Target, the S4 domain protein YaaA: MKNIEKVKISTEFIKLDQFLKWLAVVDSGSEAKEVILNGEVKVNGDVEKRRGRKIYPEYKVEVFDKIYVVE

Starting antibody Fv (each chain numbered sequentially; H: marks heavy, L: light, and target residues have no prefix): VH: QVQLPESGPRLVKPSETLSLTCSVSGESNEDTQEHFTWIRQHPGKGLEWIGNIADDGKTRYSPSLKTRLTISIDTSKNQFYLRLNSATAADTAVYYCARVINEFGRGRGIPEKKVVWGQGTTVTVSS VL: DIVMTQSPLSLPVTPGEPASISCRSSQSLVVSEGQSNLDWYLQKPGQSPQLLIYLASNRASGVPDRFSGSGSGTYFTLKISRVEAEDVGVYYCMQSYNNPYTFGQGTKVEIK

Computed backbone of the complex, before any changes:
């Protein structure tokens, strides 16, 4: 069973690579880029390979064994 | 910091479409998040938010204007646009474009915010 | 719509005096602990607005430290510890919590 965590952003959106760095899923932008390009991230159920994908409220981001739900 | 010039017709007849263009310098930083906003100021009055757009084309519109409003972006030209159909005298205002920039760091801290405003352009809706 | 109410609407000041402006929202602007989606802007005479304070209490880059913001939820305050002549203009609070984003009516600060 995957761990679900709700997170809030105060901005209109956050880019996927910044999202992973901001949540400390990765330590750097370079690591974020690698994880995303390797197909290890899903956004709203689909594999996402664009590091600049914009993540808006109500979106779901799945990476490793976690699901983040943006509020 | 780059200024955001607005352009478009300064006089619009009632029932016609109000159309404005905001030009943005092509500078972007992979570590920044940005979106583009239209705000207006009626004569002698305060500020009214109209709507915004990101470079993926996703928009947010003021509900009171939504049925007449289109905001669009052309990233190849570094421009974003305001279209307000069926203009009335109530649409007479100074129109501002603005670039909203957020910079996130590591950890769930507060992103740093910057807002760059255009100079504003006066649009008059009159016969 | 969230109604933003500023007080006072007109604030004559003497240079060197402190100044305080309040902003009330018709509903809570809290997005997370310690973060309310409330900005303060200054529009100097003949100019476009400029950001002073974001998320209630964070000074924007280049804003002098005599400006401070405080408050949470539905009540917010902007303070100028010692007003200078360059601080004249109209101050607006703005919420970005819900669509539509809305501004207060403005507070005109002027030297008496």
């Amino acid at each position: 069973m995957k761990n679900i965590e709700k997170v809030k952003i105060s901005t209109e959106f956050i880019k996927l690579d910044q999202f992973l760095k901001w949540l400390a899923v990765v330590d750097s932008g370079s690591e974020a880029k690698e994880v995303i390009l390797n197909g290890e991230v899903k956004v709203n159920g689909d594999v996402e390979k664009r590091r600049g994908r914009k993540i808006y409220p109500e979106y779901k981001v799945e990476v490793f064994d976690k699901i983040y739900v943006v509020e | 910091q780059v200024q955001l010039p607005e352009s478009g017709p300064r006089l619009v007849k009632p029932s016609e479409t109000l159309s404005l263009t905001c030009s943005v310098s092509g500078e972007s930083n992979e570590d920044t998040q940005e979106h583009f906003t239209w705000i207006r100021q009626h004569p002698g009055k305060g500020l009214e938010w109209i709507g915004n757009i990101a470079d993926d084309g996703k928009t947010r519109y003021s509900p009171s204007l939504k049925t007449r409003l289109t905001i669009s972006i052309d990233t190849s030209k570094n421009q974003f646009y305001l279209r307000l159909n069926s203009a009335t005298a109530a649409d007479t205002a100074v129109y501002y474009c603005a670039r909203v920039i957020n910079e996130f760091g590591r950890g769930r801290g507060i992103p740093e915010k910057k807002v760059v405003w255009g100079q504003g352009t006066t649009v008059t809706v009159s016969s | 719509d969230i109604v933003m109410t500023q007080s006072p609407l007109s604030l004559p000041v003497t240079p060197g005096e402190p100044a305080s402006i309040s902003c009330r929202s018709s509903q809570s602007l809290v997005v997370s602990e310690g973060q309310s989606n409330l900005d303060w802007y200054l529009q100097k005479p003949g100019q476009s607005p400029q950001l002073l304070i974001y998320l209630a209490s964070n000074r924007a880059s280049g804003v002098p430290d005599r400006f401070s913001g405080s408050g949470s939820g539905t009540y917010f305050t902007l303070k100028i510890s010692r007003v200078e002549a360059e601080d004249v203009g109209v101050y607006y609070c703005m919420q970005s919590y819900n669509n539509p984003y809305t501004f207060g009516q403005g507070t005109k600060v002027e030297i008496k």

All structures and binding outcomes here are computed predictions, not measurements.

Step 1. If I introduce H:D31A/H:F104D, does predicted binding go down? H:D31 only grazes Q18, while H:F104 packs against T11, I14 and W22.

Prediction: Yes, it drops sharply. H:A31 and H:D104 merely brush K15 and Q18, respectively, and the H:E30 salt bridge to R51 disappears, though the light chain gains hydrogen bonds to K8. A carboxylate probably suits the largely nonpolar patch poorly, but either swap may contribute.

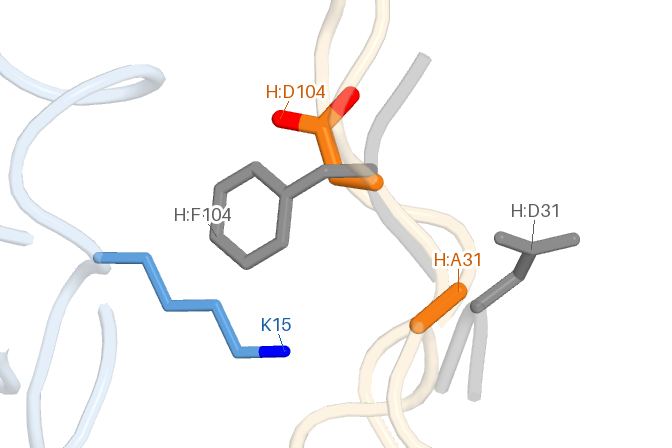
H:D31A/H:F104D near K15, with the old binder laid onto the new pose; old side chains are gray, new ones orange and target residues blue. In every panel, a dashed line is a polar contact in that particular model; the text goes by what most predictions agree on, which may be fewer bonds.

Step 2. True or false: H:Q33I/H:G107W strengthens binding. H:Q33 rests on F13 and I14 and hydrogen-bonds to the K15 backbone; H:G107 shares a backbone hydrogen bond with W22.

Prediction: False; modelled binding gets weaker. H:I33 packs against T11, F13 and K15, and H:W107 hardly meets W22. Both hydrogen bonds are gone, and the nonpolar bulk apparently does not compensate.

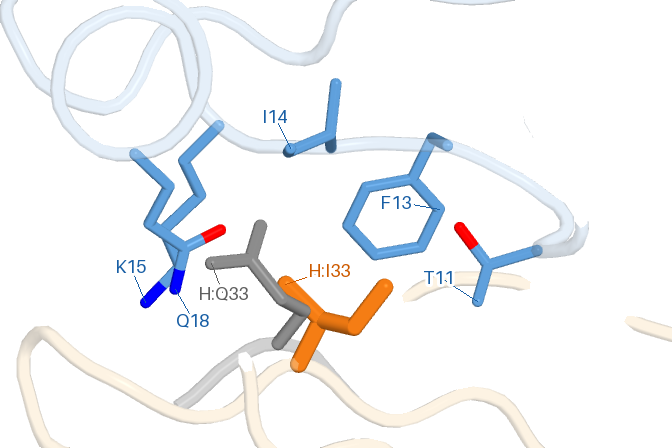
H:Q33I with T11, F13, I14, K15 and Q18.

Step 3. Does H:G105L/H:R108W, in CDR-H3, improve complementarity? H:G105 skims W22, while H:R108 forms a salt bridge with E5 and lies against W22 and L23.

Prediction: No, computed binding worsens. H:L105 adds little contact, and H:W108 packs against V7 and L23. Tryptophan cannot pair with the charge of E5, which may account for the loss.

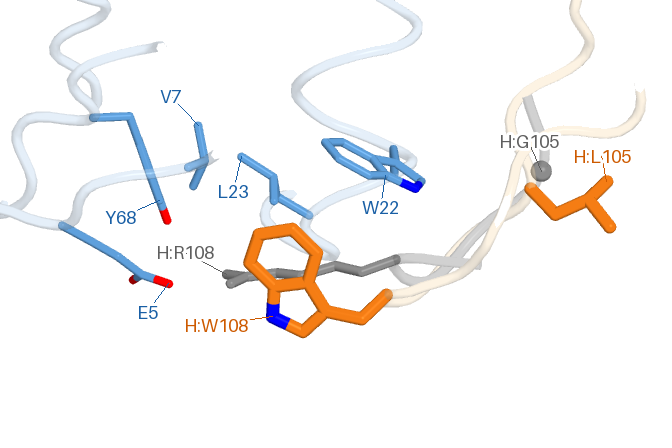
H:G105L/H:R108W with E5, V7, W22, L23 and Y68.

Step 4. Does H:R106D/H:R108L hurt binding? These arginines form salt bridges with D27 and E5, respectively.

Prediction: Yes, it is expected to hurt. H:D106 scarcely reaches K21, and H:L108 sits against K21, W22 and A24. Both bridges vanish, as does the one from H:E30 to R51. A more negative loop probably matches these acidic partners less well.

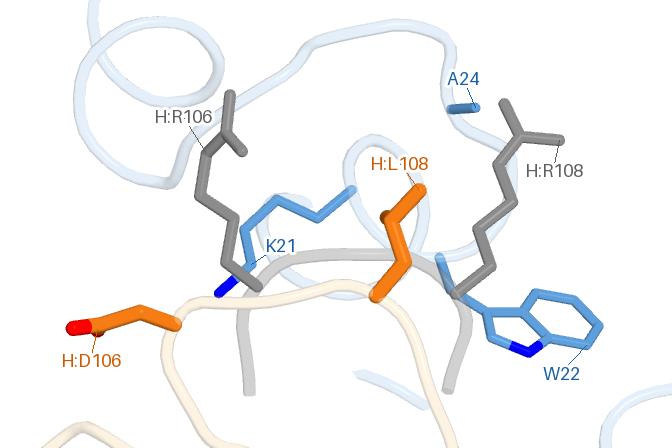
H:R106D/H:R108L with K21, W22 and A24, the old binder laid onto the new pose.

Step 5. Which bin fits H:N52Q/H:R60Q: stronger binder, weaker binder or no change? Both CDR-H2 residues hold E12, H:N52 by a hydrogen bond and H:R60 by a salt bridge.

Prediction: Weaker binder. Neither glutamine does more than graze E12. Polarity alone seems insufficient here; reach and charge likely matter too.

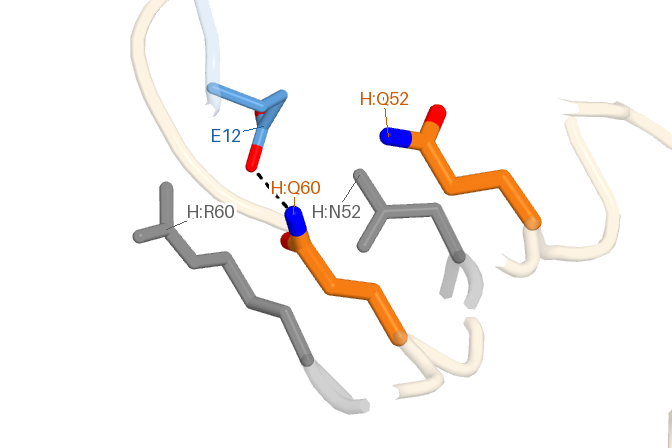
H:N52Q/H:R60Q beside E12.

Step 6. If I introduce H:E34I/H:K58S, does predicted binding go down? H:E34 lightly touches F13, and H:K58 lies against Y56.

Prediction: Yes, it drops. H:I34 has no stable contact, and H:S58 hydrogen-bonds to K54 instead of covering Y56. Serine may be too short to replace lysine's carbon chain against the ring. The R51 salt bridge and some packing on K54 and S10 also go.

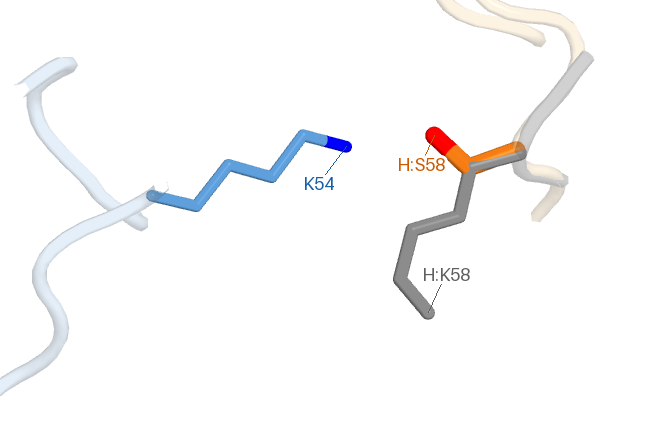
H:K58S near K54, the old binder laid onto the new pose.

Step 7. True or false: H:D55L/H:G109Y strengthens binding. H:D55 forms a salt bridge with K54, and the H:G109 backbone hydrogen-bonds to W22.

Prediction: False; modelled binding gets much weaker. The complex cannot be placed reliably, so its contacts are unknown. Losing a charge pair and crowding CDR-H3 are both plausible causes.

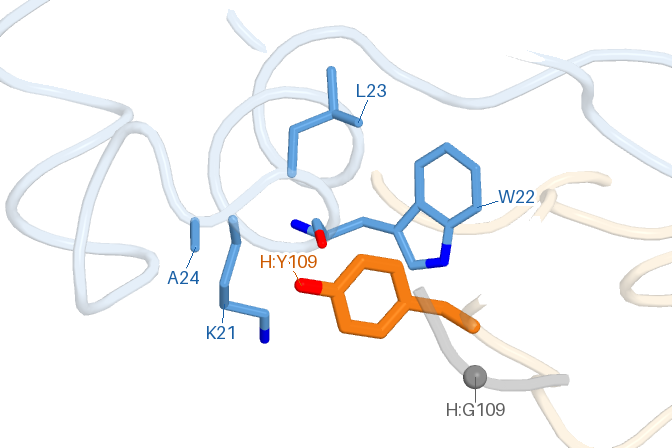
H:G109Y with K21, W22, L23 and A24, the variant laid onto the earlier design's pose.

Step 8. Does H:E34D/H:K58I improve complementarity? In the parent sequence, still the starting one, H:E34 brushes F13 and H:K58 rests on Y56.

Prediction: Yes, computed binding improves, and this becomes the parent sequence. H:I58 keeps the Y56 packing, while H:D34 still only brushes F13. H:H35 gains packing on F13, and H:R106 on K21 and D27. Isoleucine may cover the ring without bringing a positive charge near K54, though the swaps' effects cannot be separated.

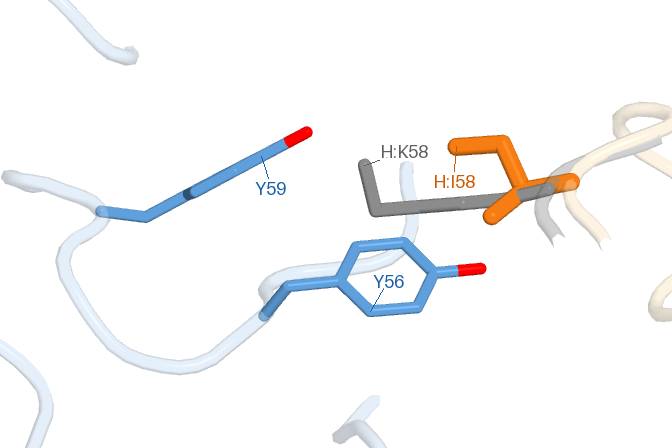
H:K58I with Y56 and Y59.

Step 9. Does H:G107T/L:N37I hurt binding? H:G107 bonds backbone to backbone with W22, and L:N37, in CDR-L1, hydrogen-bonds to the S10 backbone.

Prediction: Yes, it is expected to hurt badly. H:T107 has no lasting contact, L:I37 only packs against S10, and H:F104 loses its packing on T11 and W22. Isoleucine's side chain cannot hydrogen-bond, and threonine may disturb a loop shape that glycine allows.

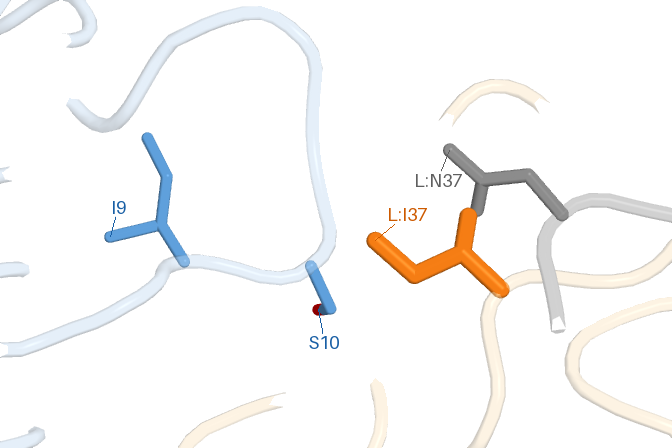
L:N37I with I9 and S10.

Step 10. Which bin fits H:G105N/L:L55N: stronger binder, weaker binder or no change? H:G105 skims K21 and W22, and L:L55, in CDR-L2, sits against S10.

Prediction: Stronger binder, so both swaps join the parent sequence. H:N105 still only skims the same residues, L:N55 has no stable contact, and L:S32 loses packing on K8. The contacts do not explain the gain.

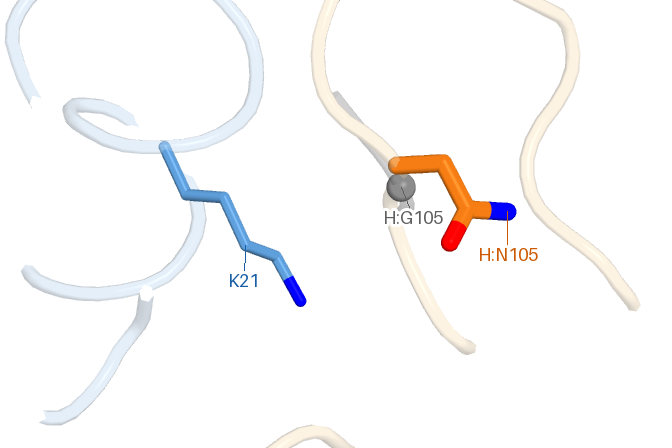
H:G105N near K21.

Step 11. If I introduce H:R60K/H:G109H, does predicted binding go down? H:R60 packs against E12 and pairs with its charge; the H:G109 backbone bonds to W22.

Prediction: Yes, it drops. H:K60 keeps the salt bridge and H:H109 the hydrogen bond, but position 60 no longer packs against E12, nor H:H35 against F13. With both polar links intact, the cause is unclear; strain from replacing glycine is one possibility.

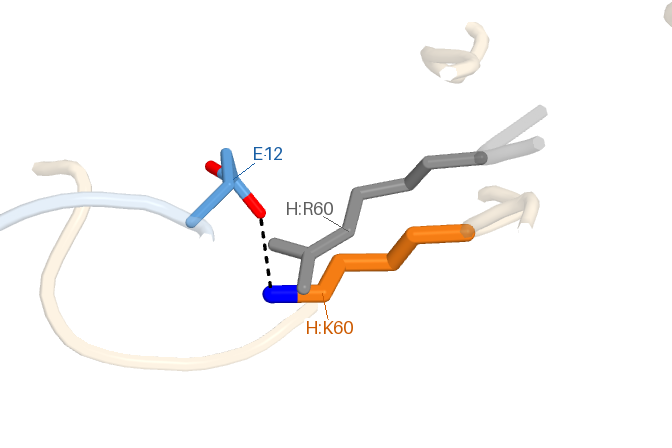
H:R60K beside E12.

Step 12. True or false: H:N105L/H:G109N strengthens binding. H:N105 grazes K21 and W22, and H:G109 holds W22 through its backbone.

Prediction: False; modelled binding gets far weaker. H:L105 stays peripheral, and H:N109 packs against W22 without the hydrogen bond. Neighbouring H:R108 loses its E5 salt bridge and its hold on W22, suggesting that the loop has been distorted.

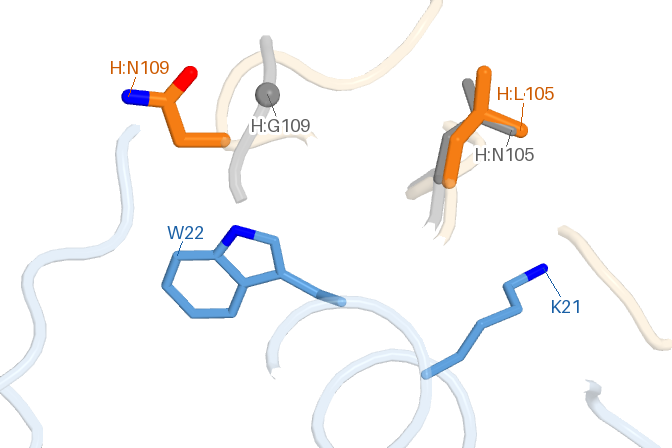
H:N105L/H:G109N with K21 and W22.

Step 13. Does H:R60N/H:R108K improve complementarity? H:R60 pairs with E12, while H:R108 pairs with E5, bonds to the W22 backbone and lies along W22 and L23.

Prediction: No, computed binding worsens greatly. H:K108 preserves all of those arginine contacts, but H:N60 hardly reaches E12, and H:N52 loses its bond to E12 too. The loosened grip on this glutamate is the likelier cause.

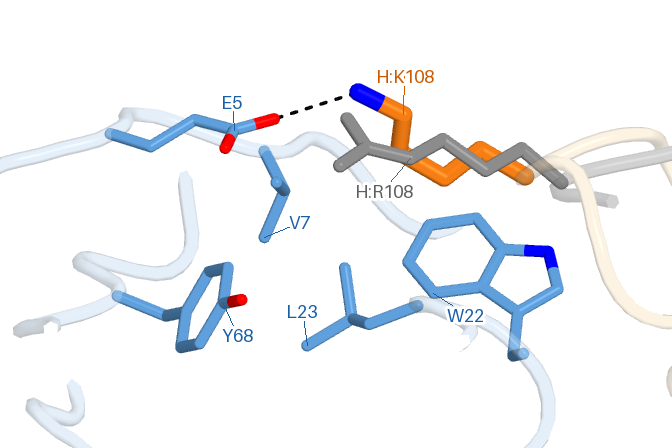
H:R108K with E5, V7, W22, L23 and Y68.

Step 14. Does H:D31N/H:R106Y hurt binding? H:D31 brushes Q18, K21 and G29; H:R106 rests on A24 and D27 and forms a salt bridge with the latter.

Prediction: Yes, it is expected to hurt severely. H:N31 grazes Q18, and H:Y106 keeps the packing without the bridge. The contacts do not settle which swap matters, although H:D31 might supply a longer-range attraction to the target's nearby lysines.

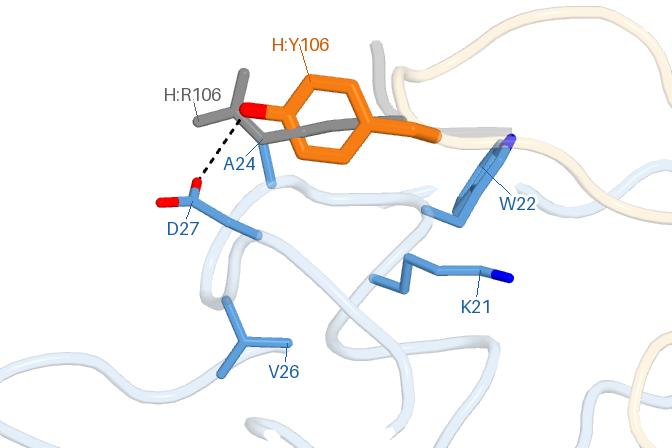
H:R106Y with K21, W22, A24, V26 and D27.

Step 15. Which bin fits H:N105R/H:G109F: stronger binder, weaker binder or no change? H:N105 lies at the fringe of K21 and W22, and the H:G109 backbone bonds to W22.

Prediction: Much weaker binder. H:R105 finds no steady partner, and H:F109 scarcely meets W22. The H:G107 bond to W22 and the H:R108 bridge to E5 also break, again suggesting that this loop accommodates a side chain at 109 poorly.

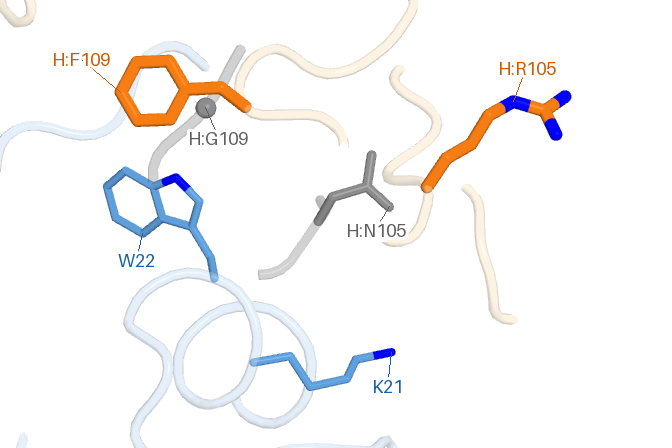
H:N105R/H:G109F with K21 and W22.

Step 16. If I introduce H:R60K/H:R106Y, does predicted binding go down? H:R60 pairs with E12; H:R106 pairs with D27 and packs against it and A24.

Prediction: No, it goes up, giving a new parent sequence. H:K60 retains the salt bridge, and H:Y106 spreads across K21, A24 and D27. New hydrogen bonds link H:E30 to K15 and L:Q35 to S10. Broader contact may outweigh the lost D27 bridge. Both swaps appeared on the same parent in steps 11 and 14, so their partners there, H:G109H and H:D31N, now look like the costly ones, though effects need not be additive.

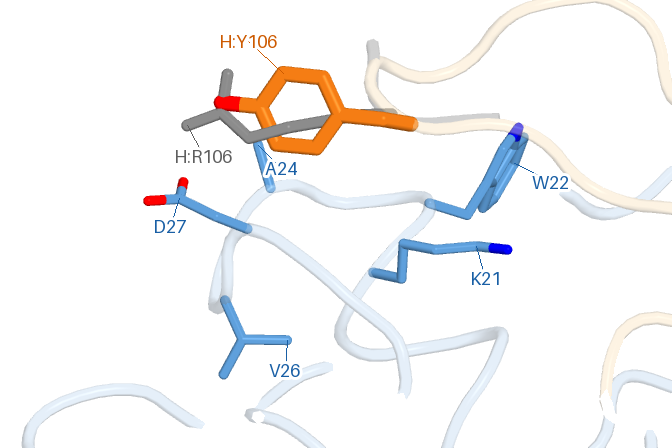
H:R106Y among K21, W22, A24, V26 and D27.

Step 17. True or false: H:H35Y/H:F104S strengthens binding. H:H35 rests on E12; H:F104 covers T11, I14 and W22 and bonds to K21 through its backbone.

Prediction: False; modelled binding gets far weaker. H:Y35 still packs against E12, while H:S104 trades its contacts for a hydrogen bond to Q18. As in step 1, a small polar residue probably cannot replace the ring, though neither step isolates that swap.

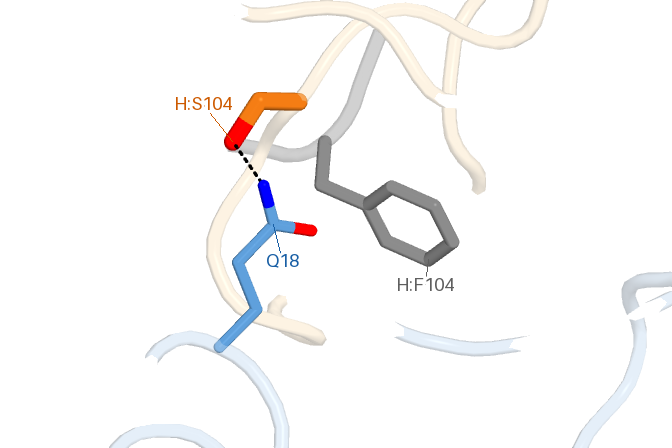
H:F104S near Q18, the old binder laid onto the new pose.

The best design comes from step 16, carries H:E34D/H:K58I/H:R60K/H:G105N/H:R106Y/L:L55N, and has a confidently modelled interface. It is predicted to bind far better than the start: VH: QVQLPESGPRLVKPSETLSLTCSVSGESNEDTQDHFTWIRQHPGKGLEWIGNIADDGITKYSPSLKTRLTISIDTSKNQFYLRLNSATAADTAVYYCARVINEFNYGRGIPEKKVVWGQGTTVTVSS VL: DIVMTQSPLSLPVTPGEPASISCRSSQSLVVSEGQSNLDWYLQKPGQSPQLLIYNASNRASGVPDRFSGSGSGTYFTLKISRVEAEDVGVYYCMQSYNNPYTFGQGTKVEIK

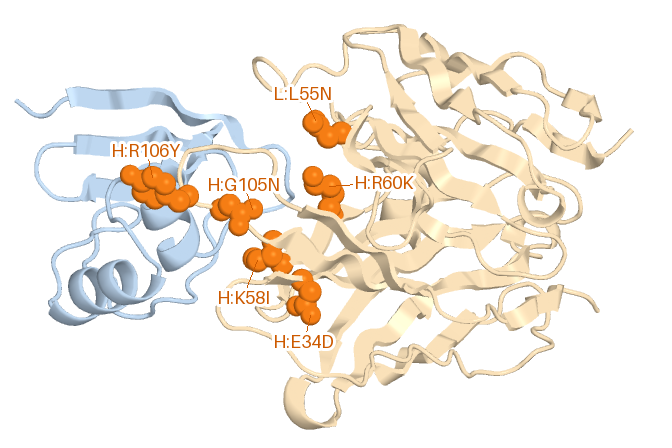
The whole final complex, with the target pale blue, the binder pale orange and side chains that differ from the start as orange spheres.

Against YaaA, the predictions favor a CDR-H3 that combines aromatic packing with backbone hydrogen bonds. H:F104 covers T11, I14 and W22, and H:Y106 lies across K21, A24 and D27. H:G107 and H:G109 bond to W22, flanking a long, positive side chain, H:R108, that reaches E5.

They also favor a polar cluster around E12: a positive residue at H:60, supported by hydrogen bonds from H:N52 and L:Y101. H:Q33 holds the backbone of F13 and K15, and L:N37 that of S10. Acidic H:E30 and H:D55 meet R51 and K54, while nonpolar H:I58 suits Y56.

Because every swap came paired, the cautions are inferences. The predictions argue against replacing either glycine at H:107 or H:109, putting a small polar residue at H:104, removing the charge at H:60 or H:108, or trading hydrogen bonds to the target's backbone for nonpolar bulk. H:D31 also seems worth keeping, despite its faint contacts.